# Reading an antibody interface on NAD(P)H-quinone oxidoreductase subunit O

The antibody Fv studied here covers helical turns, loops and part of a sheet on NAD(P)H-quinone oxidoreductase subunit O from Synechococcus elongatus. All structures and binding outcomes are computed predictions, not measurements.

Target: MAAALKKGSLVRAIAEQLQGSVELLASDGRIPSYVLETNGEILDIKGDYALVRFSRPTPNVWLRLDQLQSAA

Starting design: VH: QVQLVQSGAEVKKPGASVKVSCKASGYTFTRSLINWMRQAPGQGLEWMGWILPISGLQTYADKFQGRVTFTLDTSISTAYMELSRLRSDDTAVYYCARTNKIDDEWIYLTDIWGQGTLVTVSS VL: DVVMTQSPLSLPVTLGQPASISCRSSQSLLDGDGFSYLHWYLQKPGQSPQLLIYLASNRFSGVPDRFSGSGSGTDFTLKISRVEAEDVGVYYCMQPFQLPKTFGQGTKLEIK

Predicted starting complex, target first:
Amino acid sequence: MAAALKKGSLVRAIAEQLQGSVELLASDGRIPSYVLETNGEILDIKGDYALVRFSRPTPNVWLRLDQLQSAA
Amino acid sequence: QVQLVQSGAEVKKPGASVKVSCKASGYTFTRSLINWMRQAPGQGLEWMGWILPISGLQTYADKFQGRVTFTLDTSISTAYMELSRLRSDDTAVYYCARTNKIDDEWIYLTDIWGQGTLVTVSS
Amino acid sequence: DVVMTQSPLSLPVTLGQPASISCRSSQSLLDGDGFSYLHWYLQKPGQSPQLLIYLASNRFSGVPDRFSGSGSGTDFTLKISRVEAEDVGVYYCMQPFQLPKTFGQGTKLEIK
């Protein structure tokens, strides 16, 4: 049973769920490759979206909750 | 052709509100993001925030939090910016601008701007 | 907020001569892949801004090759190899790396 995602949850993007996604537009520039390869931390949740910060320097990214999975 | 067409100039008194429209054409409105910026006379550009048309997700610069509201009417491909409790230093040209995916390299850029809307706040 | 500082603020140039505009950010704009989140815009007289250079050094579609960008991290430069009359306007650097997005003060390029 998957734990509910909340502020402070460690997450990982589900690469298959991001293909063709319009949610990535919020980043203005590019999405660094390691967004798909490393864990991030949820900083905020608005509706079906989470603001995620990764451990390497990134612009913060808004992703849908169904594009994220919990990372232990 | 892709364009953003904004509503006409407005003159307001201090304490009033203004609502500026931004109508998109030539592209799928729900597949891009709308930024709002302003430019006081003789000054530089200032980012106010953005709204994502597909979902209504929005973020405001802290300076405007509590006074600005972004809304949408997706049936007519239009974004709105409402600024309340106007002051004389809110006199500016207000711009909408879209952020769009440029290619398959996951690059997203603010590439098209509206023509601007002059809002004058005078007592 | 990330402060973007441009120099010079006023740039008179003779037609056909080179021009150079500097932009400095108060914080690094460099991501973990080595890309710098710095864009350059031109606002021609009476017009809305238009994108020239993205991610420090890439020319946007339709921008003439006399425009080039360079720099990384905190120090950036826009160069025009040979200024033409159509290049007149105000040049802005902008960073989208940290919210709020912030612009430089602008550099007004004029033909002298």

Numbering runs sequentially along each chain. Antibody residues are marked VH or VL; unmarked residues are the target's. Each variant is built on the baseline, the best design so far.

## 1. VH Thr59Ile/Lys101His

If these swaps were made, would predicted binding suffer?

Result: No, it would hold steady, so the baseline stays. VH Ile59 packs against Trp62, which threonine only grazes, but VH Leu57 loses that contact, perhaps cancelling the gain. Either residue at VH 101 merely brushes Leu25.

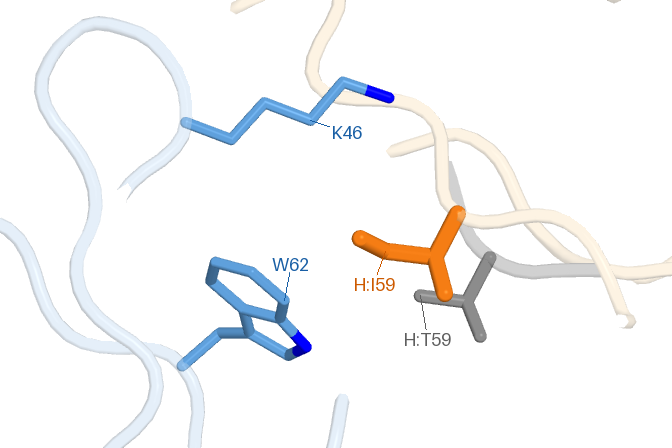
VH Thr59Ile near Lys46 and Trp62, with the old side chain gray, the new orange and target residues blue. Here and below, any dashes link polar atoms that lie close in one sampled model; the text goes by what most predictions agree on, which may be fewer bonds.

## 2. VH Ile54Thr/VL Leu30Lys

What does this pair do to predicted binding?

Result: Nothing notable, and neither swap is kept. In the baseline, VH Ile54 rests against Val22 and VL Leu30 grazes Pro57. The variant's pose is too uncertain to explain the tie.

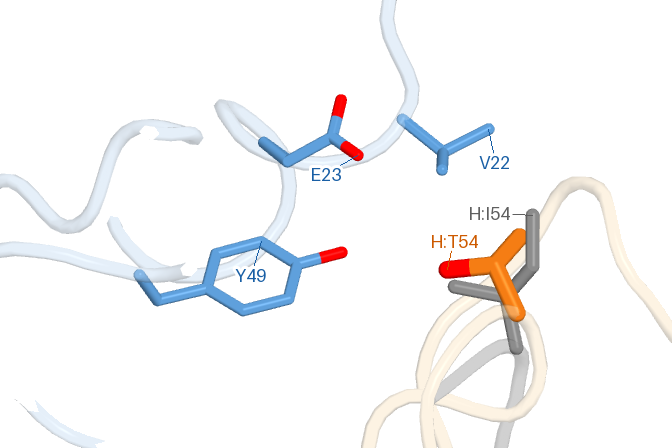
VH Ile54Thr near Val22, Glu23 and Tyr49.

## 3. VH Thr59Ile/VL Pro96Ala

Is this variant predicted to bind more tightly than the baseline?

Result: Yes, and it becomes the baseline. VH Ile59 meets Trp62, while VL Ala96 keeps proline's contact with Asp28. Since VH Thr59Ile also appears in the neutral first variant, removing the rigid proline may help the loop settle, though the contacts leave this open.

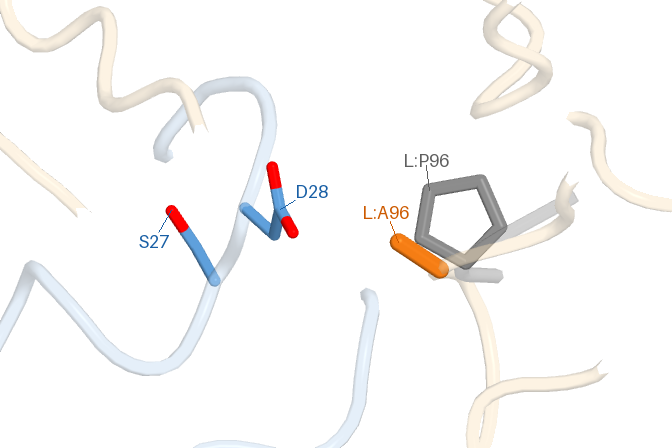
VL Pro96Ala near Ser27 and Asp28.

## 4. VH Ile107His/Tyr108Phe

Is this variant's modelled binding worse than the baseline's?

Result: Yes, worse, so it is dropped. Both new rings pack against Arg30, but VL Asp33 loses its salt bridge to Arg56, and packing on Ala26 and Trp62 thins. Those losses may outweigh the gains.

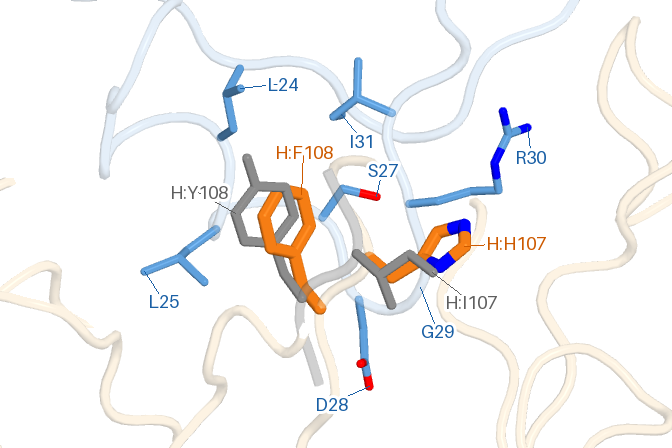
VH Ile107His/Tyr108Phe near Leu24, Leu25, Arg30 and Ile31.

## 5. VL Asp33Asn/Phe97Gln

If both swaps were made, would computed binding suffer?

Result: Yes, severely; the baseline stands. No reliable pose emerges. Plausibly, neutral asparagine forfeits the salt bridges to Arg30 and Arg56, while polar glutamine poorly replaces a ring lying against Pro57, Thr58 and Pro59.

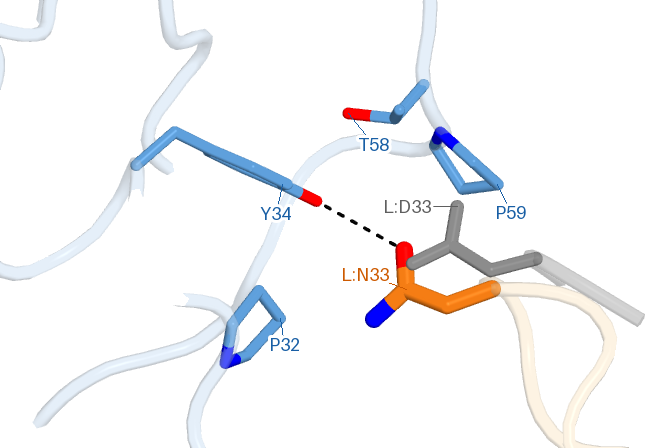
VL Asp33Asn near Pro32 and Tyr34, with the old binder overlaid on the new pose.

## 6. VH Ile107His/Leu109His

What do these histidines do to predicted binding?

Result: They weaken it greatly and are discarded. Where the old side chains hardly reach the target, both histidines press on Gly29, and VH Leu33 loses Leu25 and Ala26. Polar rings here may nudge the antibody off the helix.

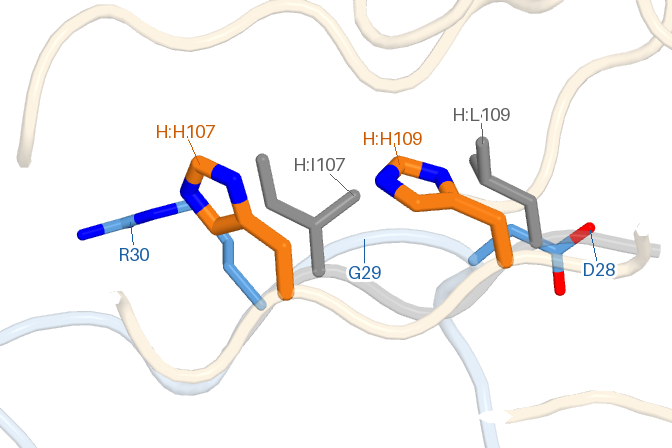
VH Ile107His/Leu109His near Asp28, Gly29 and Arg30.

## 7. VH Trp106Met/VL Asp33Phe

Is this variant expected to bind more tightly than the baseline?

Result: No, far less tightly, and it is dropped. The swaps remove a broad ring touching Leu18, Ile31 and Leu36, and a charge paired with Arg30 and Arg56. Either loss could matter; the new pose is uncertain.

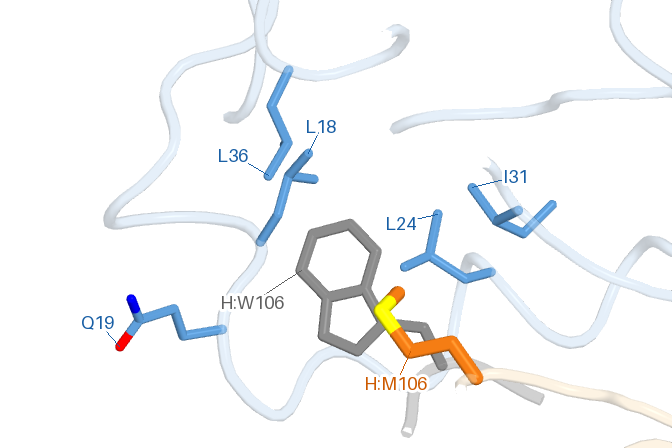
VH Trp106Met near Leu18, Ile31 and Leu36.

## 8. VL Asp31Tyr/Phe35Trp

Is predicted binding worse with this pair?

Result: Yes, far worse, so the baseline stays. VL Asp31 normally forms a salt bridge with Arg30, while VL Phe35 lies against it. Lost charge and added bulk may spoil that arrangement, although no dependable pose confirms this.

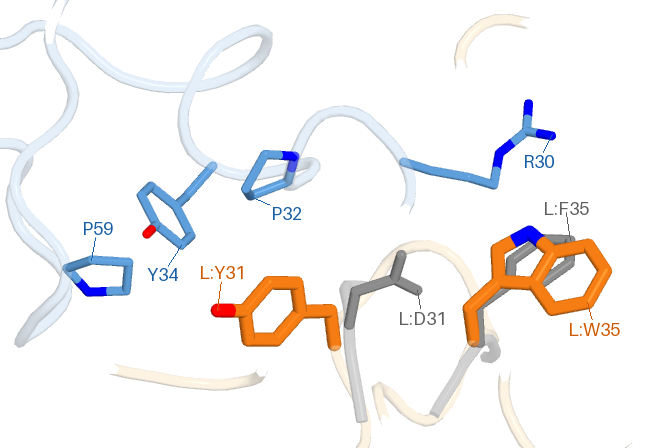
VL Asp31Tyr/Phe35Trp near Arg30 and Pro32, with the old binder overlaid on the new pose.

## 9. VH Thr99Val/Tyr108Phe

If these swaps were made, would modelled binding suffer?

Result: Yes, greatly, and neither is kept. Each removes a hydroxyl while preserving contact with Leu25. Elsewhere, VL Lys101 loses its salt bridge to Asp28, suggesting that the acid's polar surroundings are disturbed.

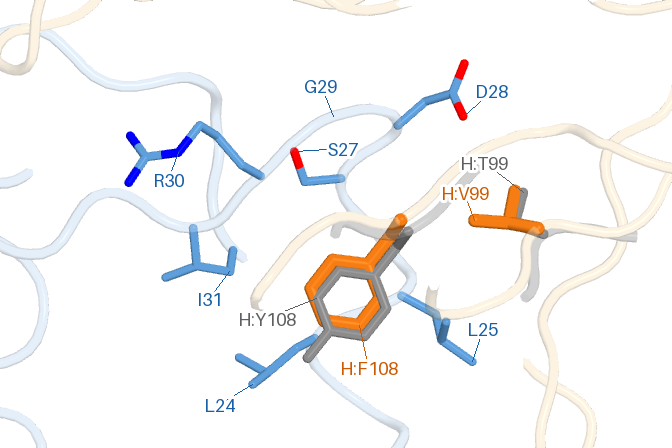
VH Thr99Val/Tyr108Phe near Leu24, Leu25 and Asp28.

## 10. VH Arg31Met/VL Ala96Thr

What does this pair do to computed binding?

Result: Binding holds steady, as does the baseline. VH Met31 retains contact with Val22. VL Thr96 gains a hydrogen bond to the Asp28 backbone as VL His39 loses one, possibly an even trade.

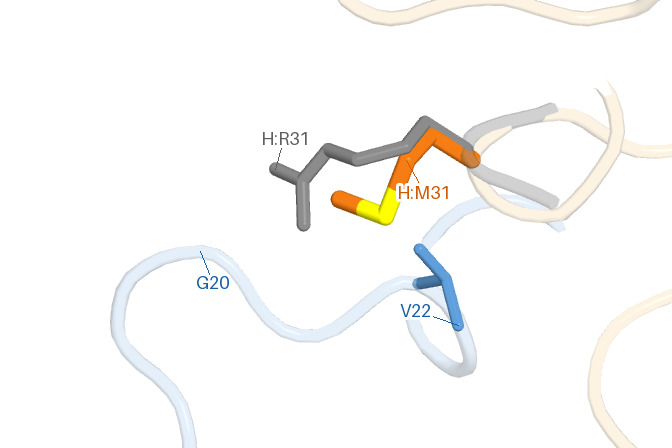
VH Arg31Met near Gly20 and Val22.

## 11. VH Arg31Glu/VL Asp33Glu

Is this variant predicted to bind more tightly than the baseline?

Result: Yes, and both swaps carry forward. VL Glu33 keeps the Arg30 salt bridge, gives up Arg56, and adds packing on Pro32 and hydrogen bonds to Ser33. Its longer reach may suit this surface. VH Glu31 largely withdraws from Val22, and neither swap is tested alone.

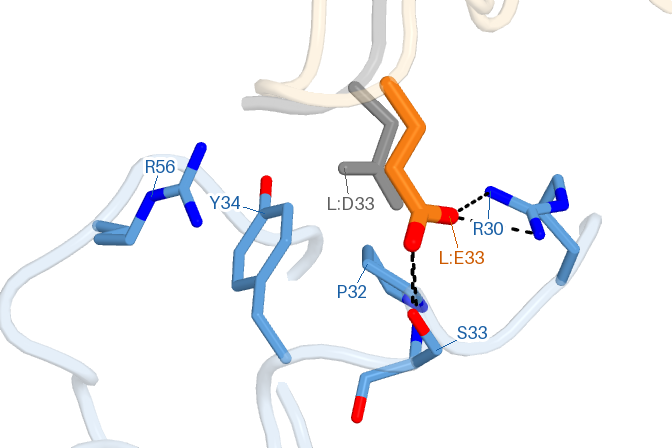
VL Asp33Glu near Arg30, Pro32, Ser33, Tyr34 and Arg56.

## 12. VH Ile54Tyr/Lys101His

Is this variant's modelled binding worse than the baseline's?

Result: No, it is far better, and this becomes the baseline. VH Tyr54 keeps the Val22 contact, perhaps covering it more broadly, while VH His101 only skims Leu25. VH Trp106 gains Gln19 and VL Leu55 gains Gly29. These modest changes neither fully explain the gain nor separate the swaps.

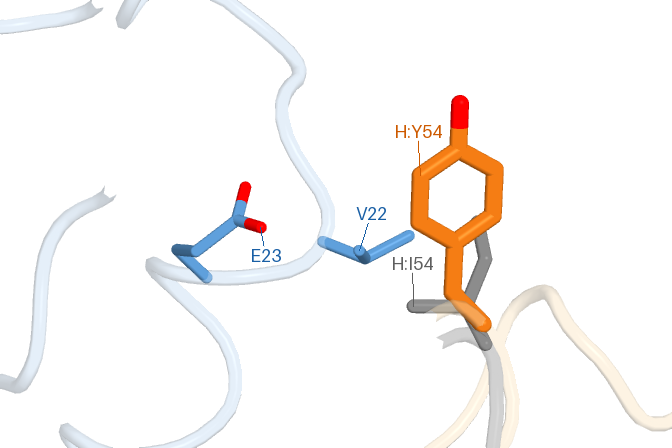
VH Ile54Tyr near Val22 and Glu23.

## 13. VH Ile59Thr/Thr99Arg

If both swaps were made, would predicted binding suffer?

Result: Yes, badly; the baseline stands. VH Thr59 lets go of Trp62. VH Arg99 hydrogen-bonds to the backbone of Val22 and Leu25, but VH Leu33 loses Leu25 and Ala26, suggesting that the long arginine crowds the helix.

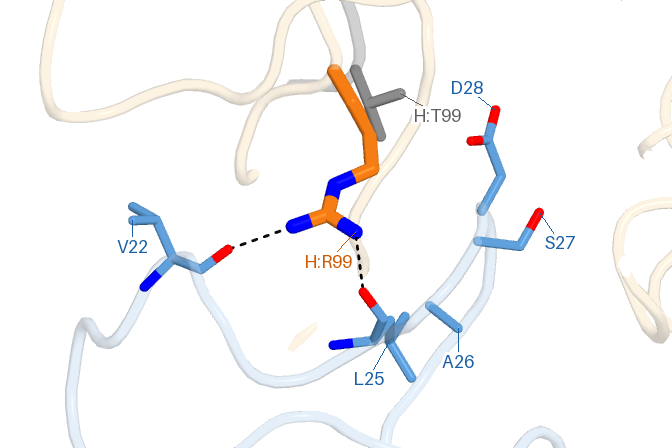
VH Thr99Arg near Val22, Leu25, Ala26 and Asp28.

## 14. VH Tyr108Phe/VL Leu30Val

What do these swaps do to expected binding?

Result: Nothing notable, so neither is kept. VH Phe108 preserves the packing on Leu24 and Leu25 and the backbone bond to Gly29, while VL 30 stays peripheral. The tyrosine hydroxyl appears dispensable here.

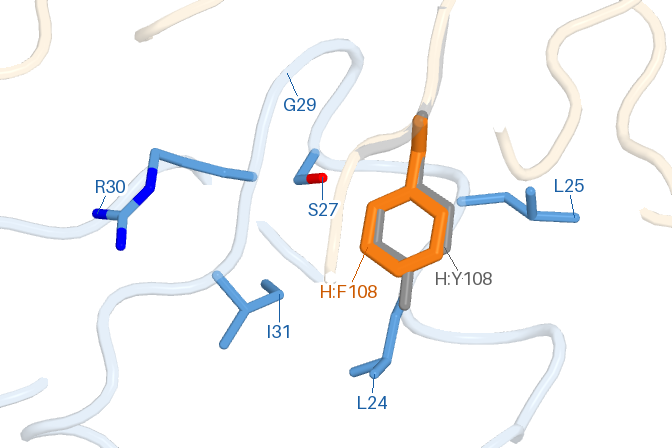
VH Tyr108Phe near Leu24, Leu25 and Gly29.

## What the target wants

Variant 12 is the best overall, predicted to bind far better than the start. It carries VH Arg31Glu/Ile54Tyr/Thr59Ile/Lys101His and VL Asp33Glu/Pro96Ala.

Final design: VH: QVQLVQSGAEVKKPGASVKVSCKASGYTFTESLINWMRQAPGQGLEWMGWILPYSGLQIYADKFQGRVTFTLDTSISTAYMELSRLRSDDTAVYYCARTNHIDDEWIYLTDIWGQGTLVTVSS VL: DVVMTQSPLSLPVTLGQPASISCRSSQSLLDGEGFSYLHWYLQKPGQSPQLLIYLASNRFSGVPDRFSGSGSGTDFTLKISRVEAEDVGVYYCMQAFQLPKTFGQGTKLEIK

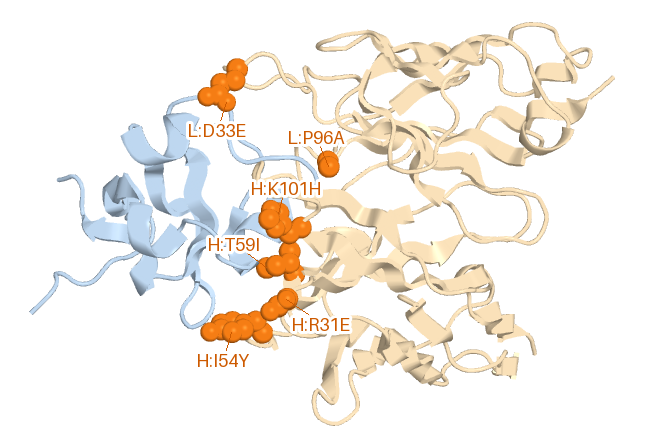
The final complex, with the target pale blue, the binder pale orange and side chains differing from the start as orange spheres.

The predictions favor acids at VL 31 and VL 33 around Arg30, and polar partners for Asp28, including VH Thr110, VL His39 and VL Lys101, with small VH Thr99 and VL Ala96 alongside. Around these they favor aromatic or nonpolar cover: VH Tyr54 on Val22, VH Leu33, VH Trp106 and a ring at VH 108 along Leu24 to Ala26, VH Trp50 and VH Ile59 on Trp62, and VL Phe97 on Pro57 to Pro59.

They disfavor variants that remove those acids, replace VH Trp106 or VL Phe97 with flexible chains, put histidine at VH 107 or VH 109, or put valine or arginine at VH 99. Because the swaps come in pairs, each single-position preference remains an inference.